The target is a type III secretion protein from Rugamonas aquatica, and the sequence used here may represent only one domain of it.

Target sequence: MGMLEQILRVKRHREEKAEMAVASGRSVLAEAARRSELAGVALTQYQQWSAQRERSMYADLCQRVVAPRELQWLREDVASLRETEREKQELLAKAELQREQAEDDLREARNRLALAVRTRQKFIELVAAEDDLLRHESERGDEIETDDNHVAGRERDNWREHDEP

The site is helical and mixes hydrophobic residues with charged and polar ones. The binder is an antibody Fv of 229 residues, numbered sequentially along each chain rather than by an antibody convention.

Starting design: VH: QVQLQQPGAELVKPGASVKLSCKASGYIFTFYDIHWVKQRPGRGLEWIGRISPYSGDTKYNEKFKSKATLTVDKPSSTAYMQLSSLTSEDSAVYYCARPLSIGSHNIAYWGQGTTLTVSS VL: QAVVTQESALTTSPGETVTLTCRSSTGAVTEANYANWVQEKPDHLFTGLIGGTSNRFPGVPARFSGSLIGDKAALTITGAQTEDEAIYFCALLYSDLWVFGGGTKLTVL

Computed backbone of the complex, before any changes:
Amino acid sequence: MGMLEQILRVKRHREEKAEMAVASGRSVLAEAARRSELAGVALTQYQQWSAQRERSMYADLCQRVVAPRELQWLREDVASLRETEREKQELLAKAELQREQAEDDLREARNRLALAVRTRQKFIELVAAEDDLLRHESERGDEIETDDNHVAGRERDNWREHDEP
Amino acid sequence: QVQLQQPGAELVKPGASVKLSCKASGYIFTFYDIHWVKQRPGRGLEWIGRISPYSGDTKYNEKFKSKATLTVDKPSSTAYMQLSSLTSEDSAVYYCARPLSIGSHNIAYWGQGTTLTVSS
Amino acid sequence: QAVVTQESALTTSPGETVTLTCRSSTGAVTEANYANWVQEKPDHLFTGLIGGTSNRFPGVPARFSGSLIGDKAALTITGAQTEDEAIYFCALLYSDLWVFGGGTKLTVL
């Protein structure tokens, strides 16, 4: 078991680890996107409901004589509708930030995978070049040792495609 | 100020029914949901359900759906919870509570609770 | 069927920072669970503290803060005071249904 095989095993392990990180990042992003969409729908539904509720509050007042204290409470309740809207806007904003972070993390994971793939490919090419060099040195030694030069076969470069997630 | 007034105690016999009250003041009653919560020693808190005085709509914890009935009386600004077929497991403190703001999930204002004792 | 779990008891001293946690049996606690914190003092005196994970209710002292830490909701009391000795309940929202934890008894020596 040669040192080059041990190094290649380490490079394969790093590539596999990077692949798992990309898969994990996709899952995290999918969940963050789902939560962002749900928060957006909830906000839109609340805004529609709130607008209708506020219209009903004013319509009721226009049809009645109300005590001054009830008018103060109505103003407070309209402000209360806005406070709840702000809560839902904050939830959506937090969900969007989490989605953005997940997108960035996935991009970084994909970049690390691309690097791991290129690194392993370069090492495979270096091993092939060293084997070819050793074969050429062996062929030159055979020529020195004998006057009869029967050389069979030649090594070709090995091109390996990277695995994309 | 927002206040939820509950009777301090009720003593009832097994098999009977009771109607617990929660009188609201300091705000417009119809615009805010009323939540109900059960507390037993060692059992923590259990959410029973909520009612909208605006629409009459209710939502119940499934555990309590056959036990509790939530109603309101708009003119008196009072929410009610009726508990039926009482057993010793119904002995607890029952709270009503109101959300922080209209349409909010957040529960901010609590009554002082009614201690219900079911005893023979 | 969700279960919400809290420490049964914690002890702290005046001036110390203490953190209470709230764990969901269904997975990580998120903002969609609207974590609420409620303080119970003798004699059944309930005071809402925090909702929506981190939104402190009006009139609640600034030493109370809420957050998500790891997979849990957390209530942090920065500079605990002797009057903070109480039972603290968390509640989590699951599809329009509230589930409360068992409560944490906080002792302040």

All structures and outcomes here are computed predictions, and none comes from a laboratory measurement. Each round applies one or more swaps to the reference, the best design up to that point, and compares the variant with it.

At the start, the heavy-chain loops reach from target W49 to E87, with CDR-H1 lying against M57, W73 and D77 and CDR-H3 against W49 and the stretch from D77 to E87. The light chain meets target R35, L91 and K94.

## Round 1: heavy-chain S101I

Heavy-chain S101I seems to diminish affinity sharply. In the reference, this CDR-H3 serine rests against target S80 and E83 and forms a hydrogen bond with T84. The variant cannot be placed on the target with confidence, so its contacts are unknown. Isoleucine removes the hydroxyl and adds a branch next to the backbone, which may crowd a loop lying so close to the helix.

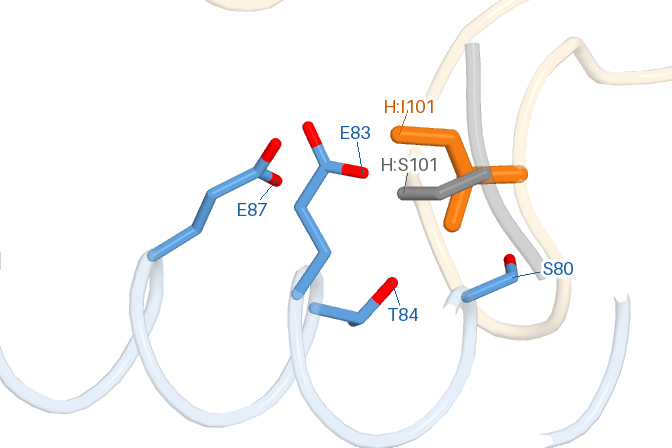
Heavy-chain S101I is shown near target S80, E83, T84 and E87, with the old side chain in gray, the new one in orange and target residues in blue. Each close-up shows one of several predicted models, with close polar atoms joined by dashes; some don't hold up in repeat predictions, and the text doesn't count them.

## Round 2: heavy-chain F31W

Where heavy-chain F31W is made, predicted affinity is roughly preserved. The CDR-H1 phenylalanine lies against target M57 and D77. Tryptophan keeps M57, trades D77 for L61, W73 and L74, and forms hydrogen bonds with D60 and, through its backbone, R53.

Nearby, heavy-chain I102 gains target R53 and M57, but heavy-chain Y32 loses its hydrogen bond to S80, and heavy-chain S101 exchanges its S80 packing and T84 bond for a hydrogen bond to S80. Gains and losses may cancel, and the reference keeps F31.

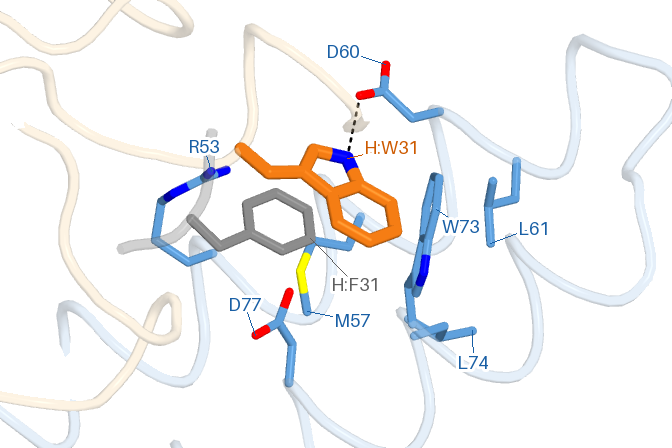
Heavy-chain F31W is shown with target R53, M57, D60, L61, W73, L74 and D77.

## Round 3: heavy-chain F31D

Once heavy-chain F31D is made, the predicted interaction with the target is severely undermined. No reliable arrangement of the complex emerges. Aspartate probably fails to replace the ring's cover of target M57, and it would bring a negative charge close to target D77. F31 stays.

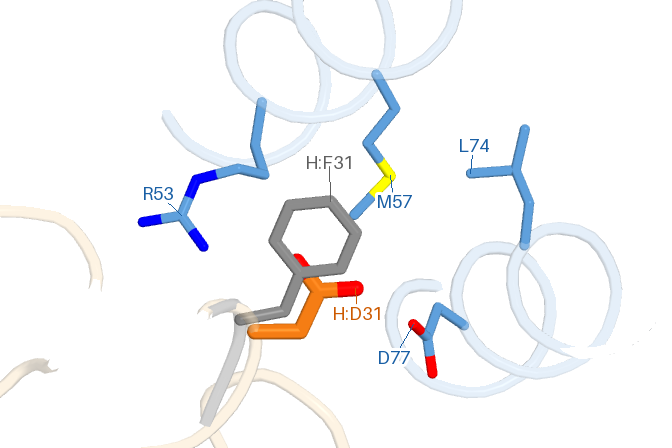
Heavy-chain F31D, laid onto the earlier design's pose, is shown with target R53, M57, L74 and D77.

## Round 4: heavy-chain I102T

Heavy-chain I102T is predicted to diminish affinity greatly. This CDR-H3 isoleucine nestles against target W49, D77, S80 and L81, while its backbone forms hydrogen bonds with S80 and T84. With threonine, the binder's position becomes uncertain. Threonine keeps the branched shape but is shorter and polar, so it probably makes a poor partner for the hydrophobic W49 and L81. The swap is discarded.

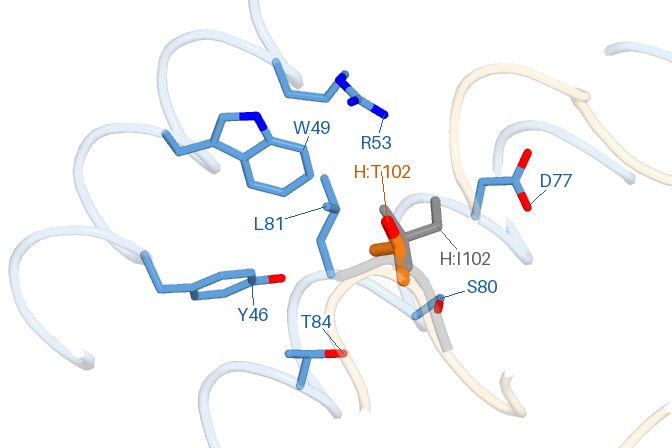
Heavy-chain I102T is shown with target Y46, W49, R53, D77, S80, L81 and T84.

## Round 5: heavy-chain I102L + light-chain G52S

Where heavy-chain I102L + light-chain G52S is made, predicted affinity falls steeply. The variant has no dependable placement. Leucine is about as hydrophobic as isoleucine but branches farther from the backbone, which could alter its fit against target W49 and L81. Light-chain G52, in CDR-L2, only grazes target K94, although replacing a glycine can restrict a loop's shape. The loss cannot be assigned to either swap alone, and neither is kept.

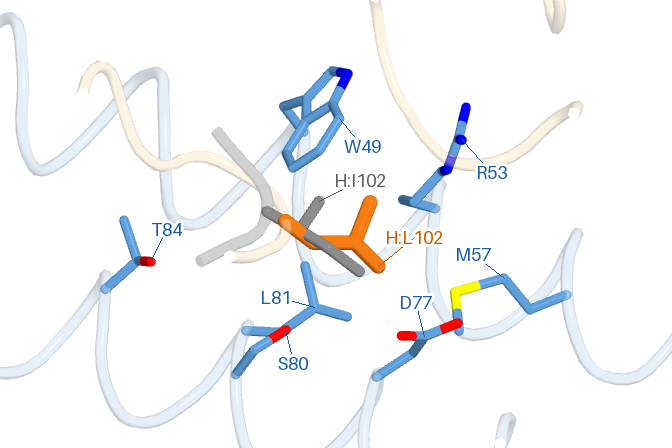
Heavy-chain I102L is shown with target W49, R53, M57, D77, S80, L81 and T84.

## Round 6: heavy-chain S104R

Once heavy-chain S104R is made, the modelled interaction is weakened. The CDR-H3 serine forms a hydrogen bond with target E87. Arginine could in principle pair with that glutamate, yet the variant finds no convincing position on the target. Its long side chain may be unable to fit where serine does, so S104 remains.

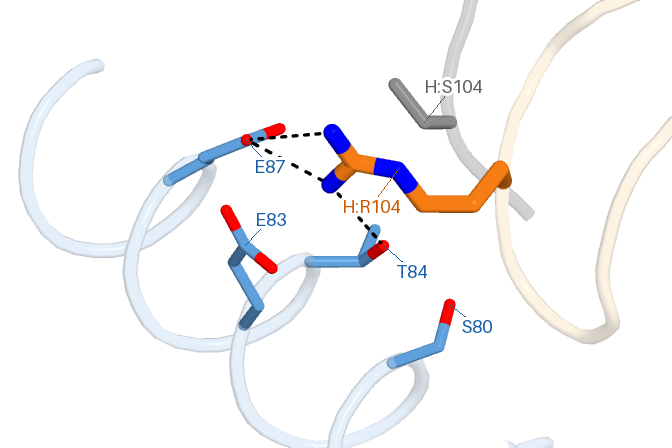
Heavy-chain S104R is shown with target S80, E83, T84 and E87.

## Round 7: heavy-chain Y27V + I102L

Heavy-chain Y27V + I102L seems to diminish affinity markedly. The binding geometry is again unresolved. Y27, in CDR-H1, has only a glancing contact with target W73, though its ring may help support the loop. Both variants carrying I102L fare much worse, which casts suspicion on leucine beside target W49 and L81, but that swap is never tested alone. The reference is still the starting design.

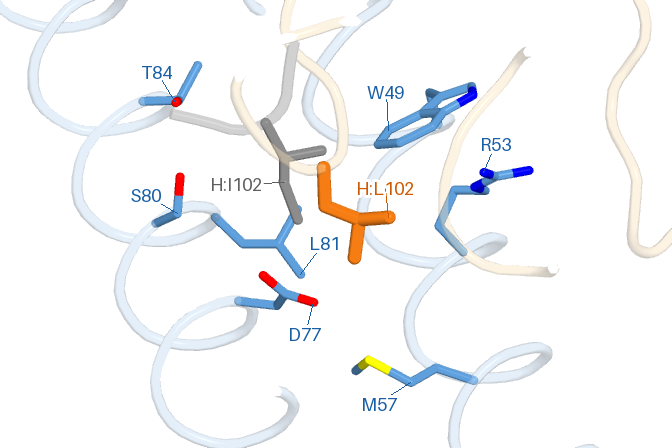
Heavy-chain I102L, one of this round's swaps, is shown with target W49, R53, M57, D77, S80, L81 and T84.

## Round 8: heavy-chain F31L

Where heavy-chain F31L is made, predicted affinity slips. Leucine touches target M57 and D77 just as phenylalanine does, but the neighboring heavy-chain Y32 no longer leans against D77. Since tryptophan is tolerated here while leucine and aspartate are unfavorable, a broad aromatic face seems to matter beyond hydrophobicity alone. F31 is retained.

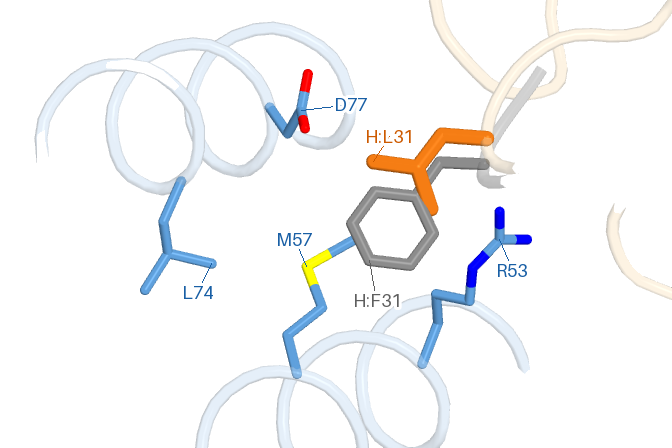
Heavy-chain F31L is shown with target R53, M57, L74 and D77.

## Round 9: heavy-chain N106H

Once heavy-chain N106H is made, the predicted interaction is undermined. This CDR-H3 asparagine merely brushes target E87, and the histidine variant cannot be positioned reliably. So marginal a contact does not explain the loss, though an effect on loop shape is possible. The swap is not kept.

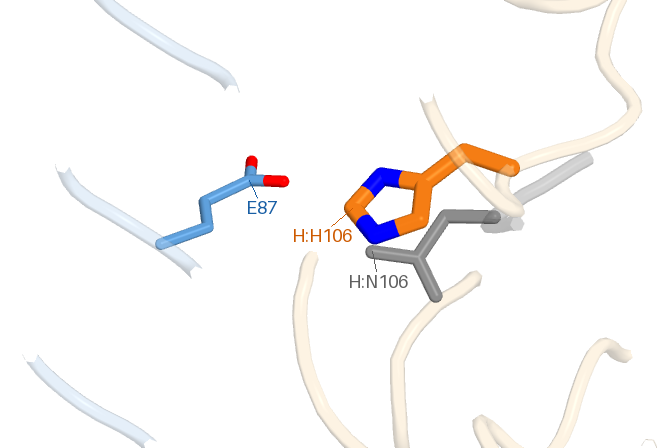
Heavy-chain N106H is shown beside target E87.

## Round 10: heavy-chain S104N

Heavy-chain S104N seems to diminish affinity. Asparagine could donate a hydrogen bond to target E87 as serine does, but the prediction settles on no trustworthy complex. Arginine and asparagine are both larger than serine and both unfavorable, suggesting that the position needs a compact donor. S104 stays.

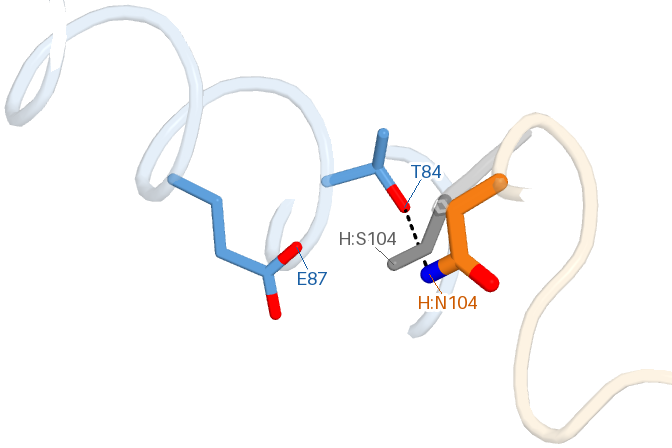
Heavy-chain S104N is shown with target T84 and E87.

## Round 11: heavy-chain Y54F

Where heavy-chain Y54F is made, predicted affinity climbs. The CDR-H2 tyrosine lies against target R53, and phenylalanine keeps that contact while adding S56. The tyrosine hydroxyl has no hydrogen bond to the target, so removing it may let the ring settle closer without burying an unpaired polar group.

The changes spread. Heavy-chain F31 gains a backbone hydrogen bond to target R53, and heavy-chain I102 trades its packing against S80 for M57. Hydrogen bonds from heavy-chain Y32 to S80 and from light-chain S54 to K94 disappear. The variant becomes the reference.

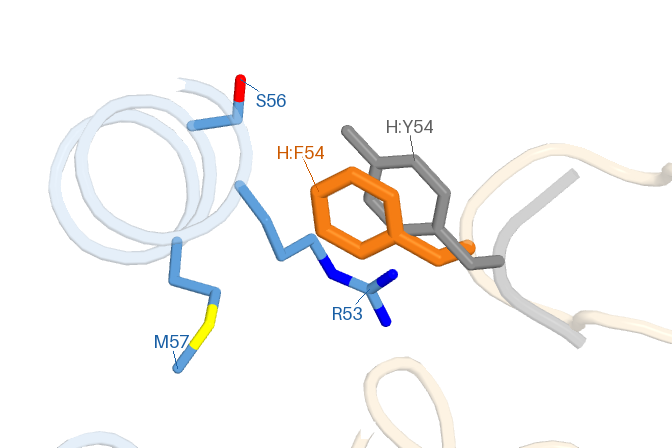
Heavy-chain Y54F is shown with target R53, S56 and M57.

## Round 12: heavy-chain Y32W + S101M

Once heavy-chain Y32W + S101M is made, the predicted interaction is strengthened. In CDR-H1, tryptophan preserves the tyrosine's packing and hydrogen bond with target D77 and extends to S80. Methionine gives up the serine's contact with target S80 and its bond to T84, and lies along E83 instead. Heavy-chain F31 also gains target D60, while heavy-chain I102 loses M57.

Neither swap can be credited separately, and both enter the reference. The serine hydroxyl is evidently dispensable in this setting, so the result of round 1 may owe more to isoleucine's branching, which the flexible methionine lacks.

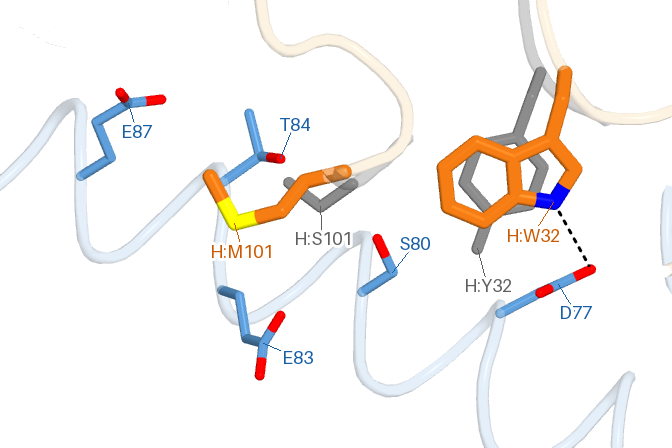
Heavy-chain Y32W + S101M is shown with target D77, S80, E83, T84 and E87.

## Round 13: light-chain T30W

Light-chain T30W seems to enhance affinity. Both the old and the new CDR-L1 residue rest against target R35. An indole ring offers arginine a broader surface and the possibility of a cation–π interaction, which may account for the gain. Light-chain Y34 also comes against target E87, while heavy-chain W32 loses S80. The swap is carried forward.

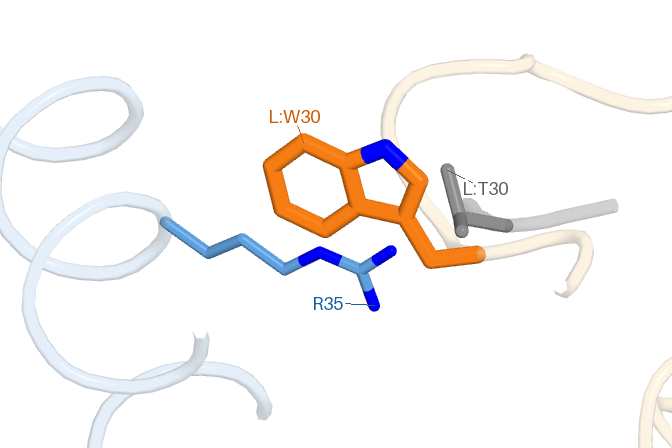
Light-chain T30W is shown beside target R35.

## Round 14: heavy-chain F31P

Where heavy-chain F31P is made, predicted affinity drops. In the current reference, F31 touches target M57, D60, L61 and D77, and its backbone bonds to R53. Proline keeps only M57 and the backbone bond. Heavy-chain W32 loses both its packing and its hydrogen bond with target D77, and heavy-chain I28 loses L74, although heavy-chain I102 regains S80. The small, rigid residue probably covers too little surface and unsettles CDR-H1, so the swap is dropped.

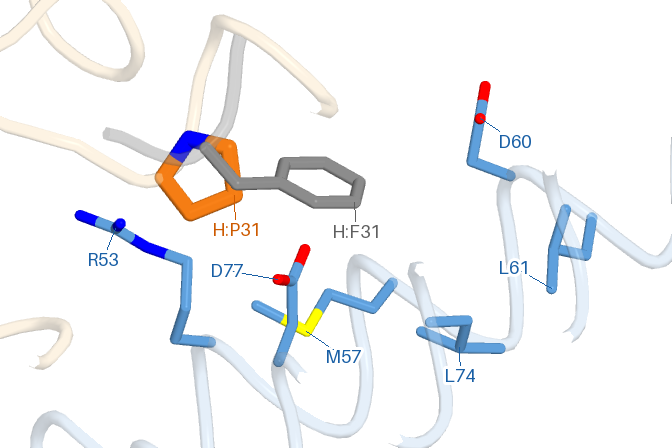
Heavy-chain F31P is shown with target R53, M57, D60, L61, L74 and D77.

## The resulting design

The best design is the reference from round 13, carrying heavy-chain Y32W + Y54F + S101M and light-chain T30W. It is predicted to bind far better than the starting design, though confidence in its modelled interface is only moderate.

Final design: VH: QVQLQQPGAELVKPGASVKLSCKASGYIFTFWDIHWVKQRPGRGLEWIGRISPFSGDTKYNEKFKSKATLTVDKPSSTAYMQLSSLTSEDSAVYYCARPLMIGSHNIAYWGQGTTLTVSS VL: QAVVTQESALTTSPGETVTLTCRSSTGAVWEANYANWVQEKPDHLFTGLIGGTSNRFPGVPARFSGSLIGDKAALTITGAQTEDEAIYFCALLYSDLWVFGGGTKLTVL

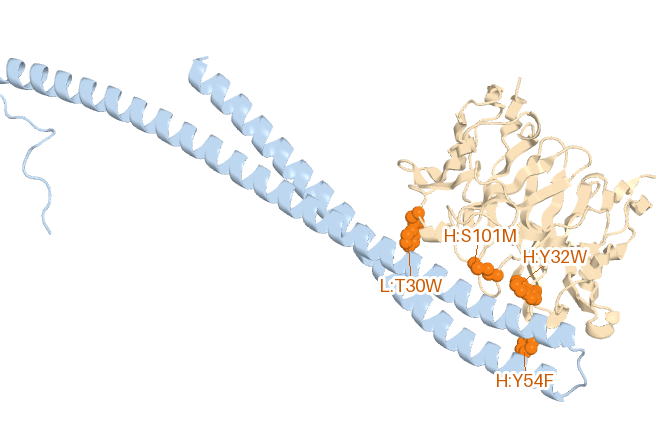
The whole final complex is shown with the target in pale blue, the binder in pale orange and the side chains that differ from the start as orange spheres.

## What the target asks of a binder

The predictions favor hydrophobic and aromatic side chains laid along the target's helices. In the heavy chain, they favor isoleucine at 102 against target W49 and L81, an aromatic ring at 31 over M57, and phenylalanine at 54 against R53 and S56. Tryptophan at 32, bonded to target D77, and methionine at 101, along E83, are supported as a pair. Position 104 appears to need a small hydrogen-bond donor for target E87.

In the light chain, the predictions favor tryptophan at 30 against target R35. Light-chain E31 forms a salt bridge with target K94, light-chain Y34 meets E87, K88 and L91, and heavy-chain I28 covers W73 and L74, but no swap tests these positions.

The predictions argue against aspartate, leucine or proline at heavy-chain 31, isoleucine at 101, threonine and possibly leucine at 102, arginine or asparagine at 104, and histidine at 106. Around CDR-H3 especially, the shape of a side chain appears to matter as much as its chemical class.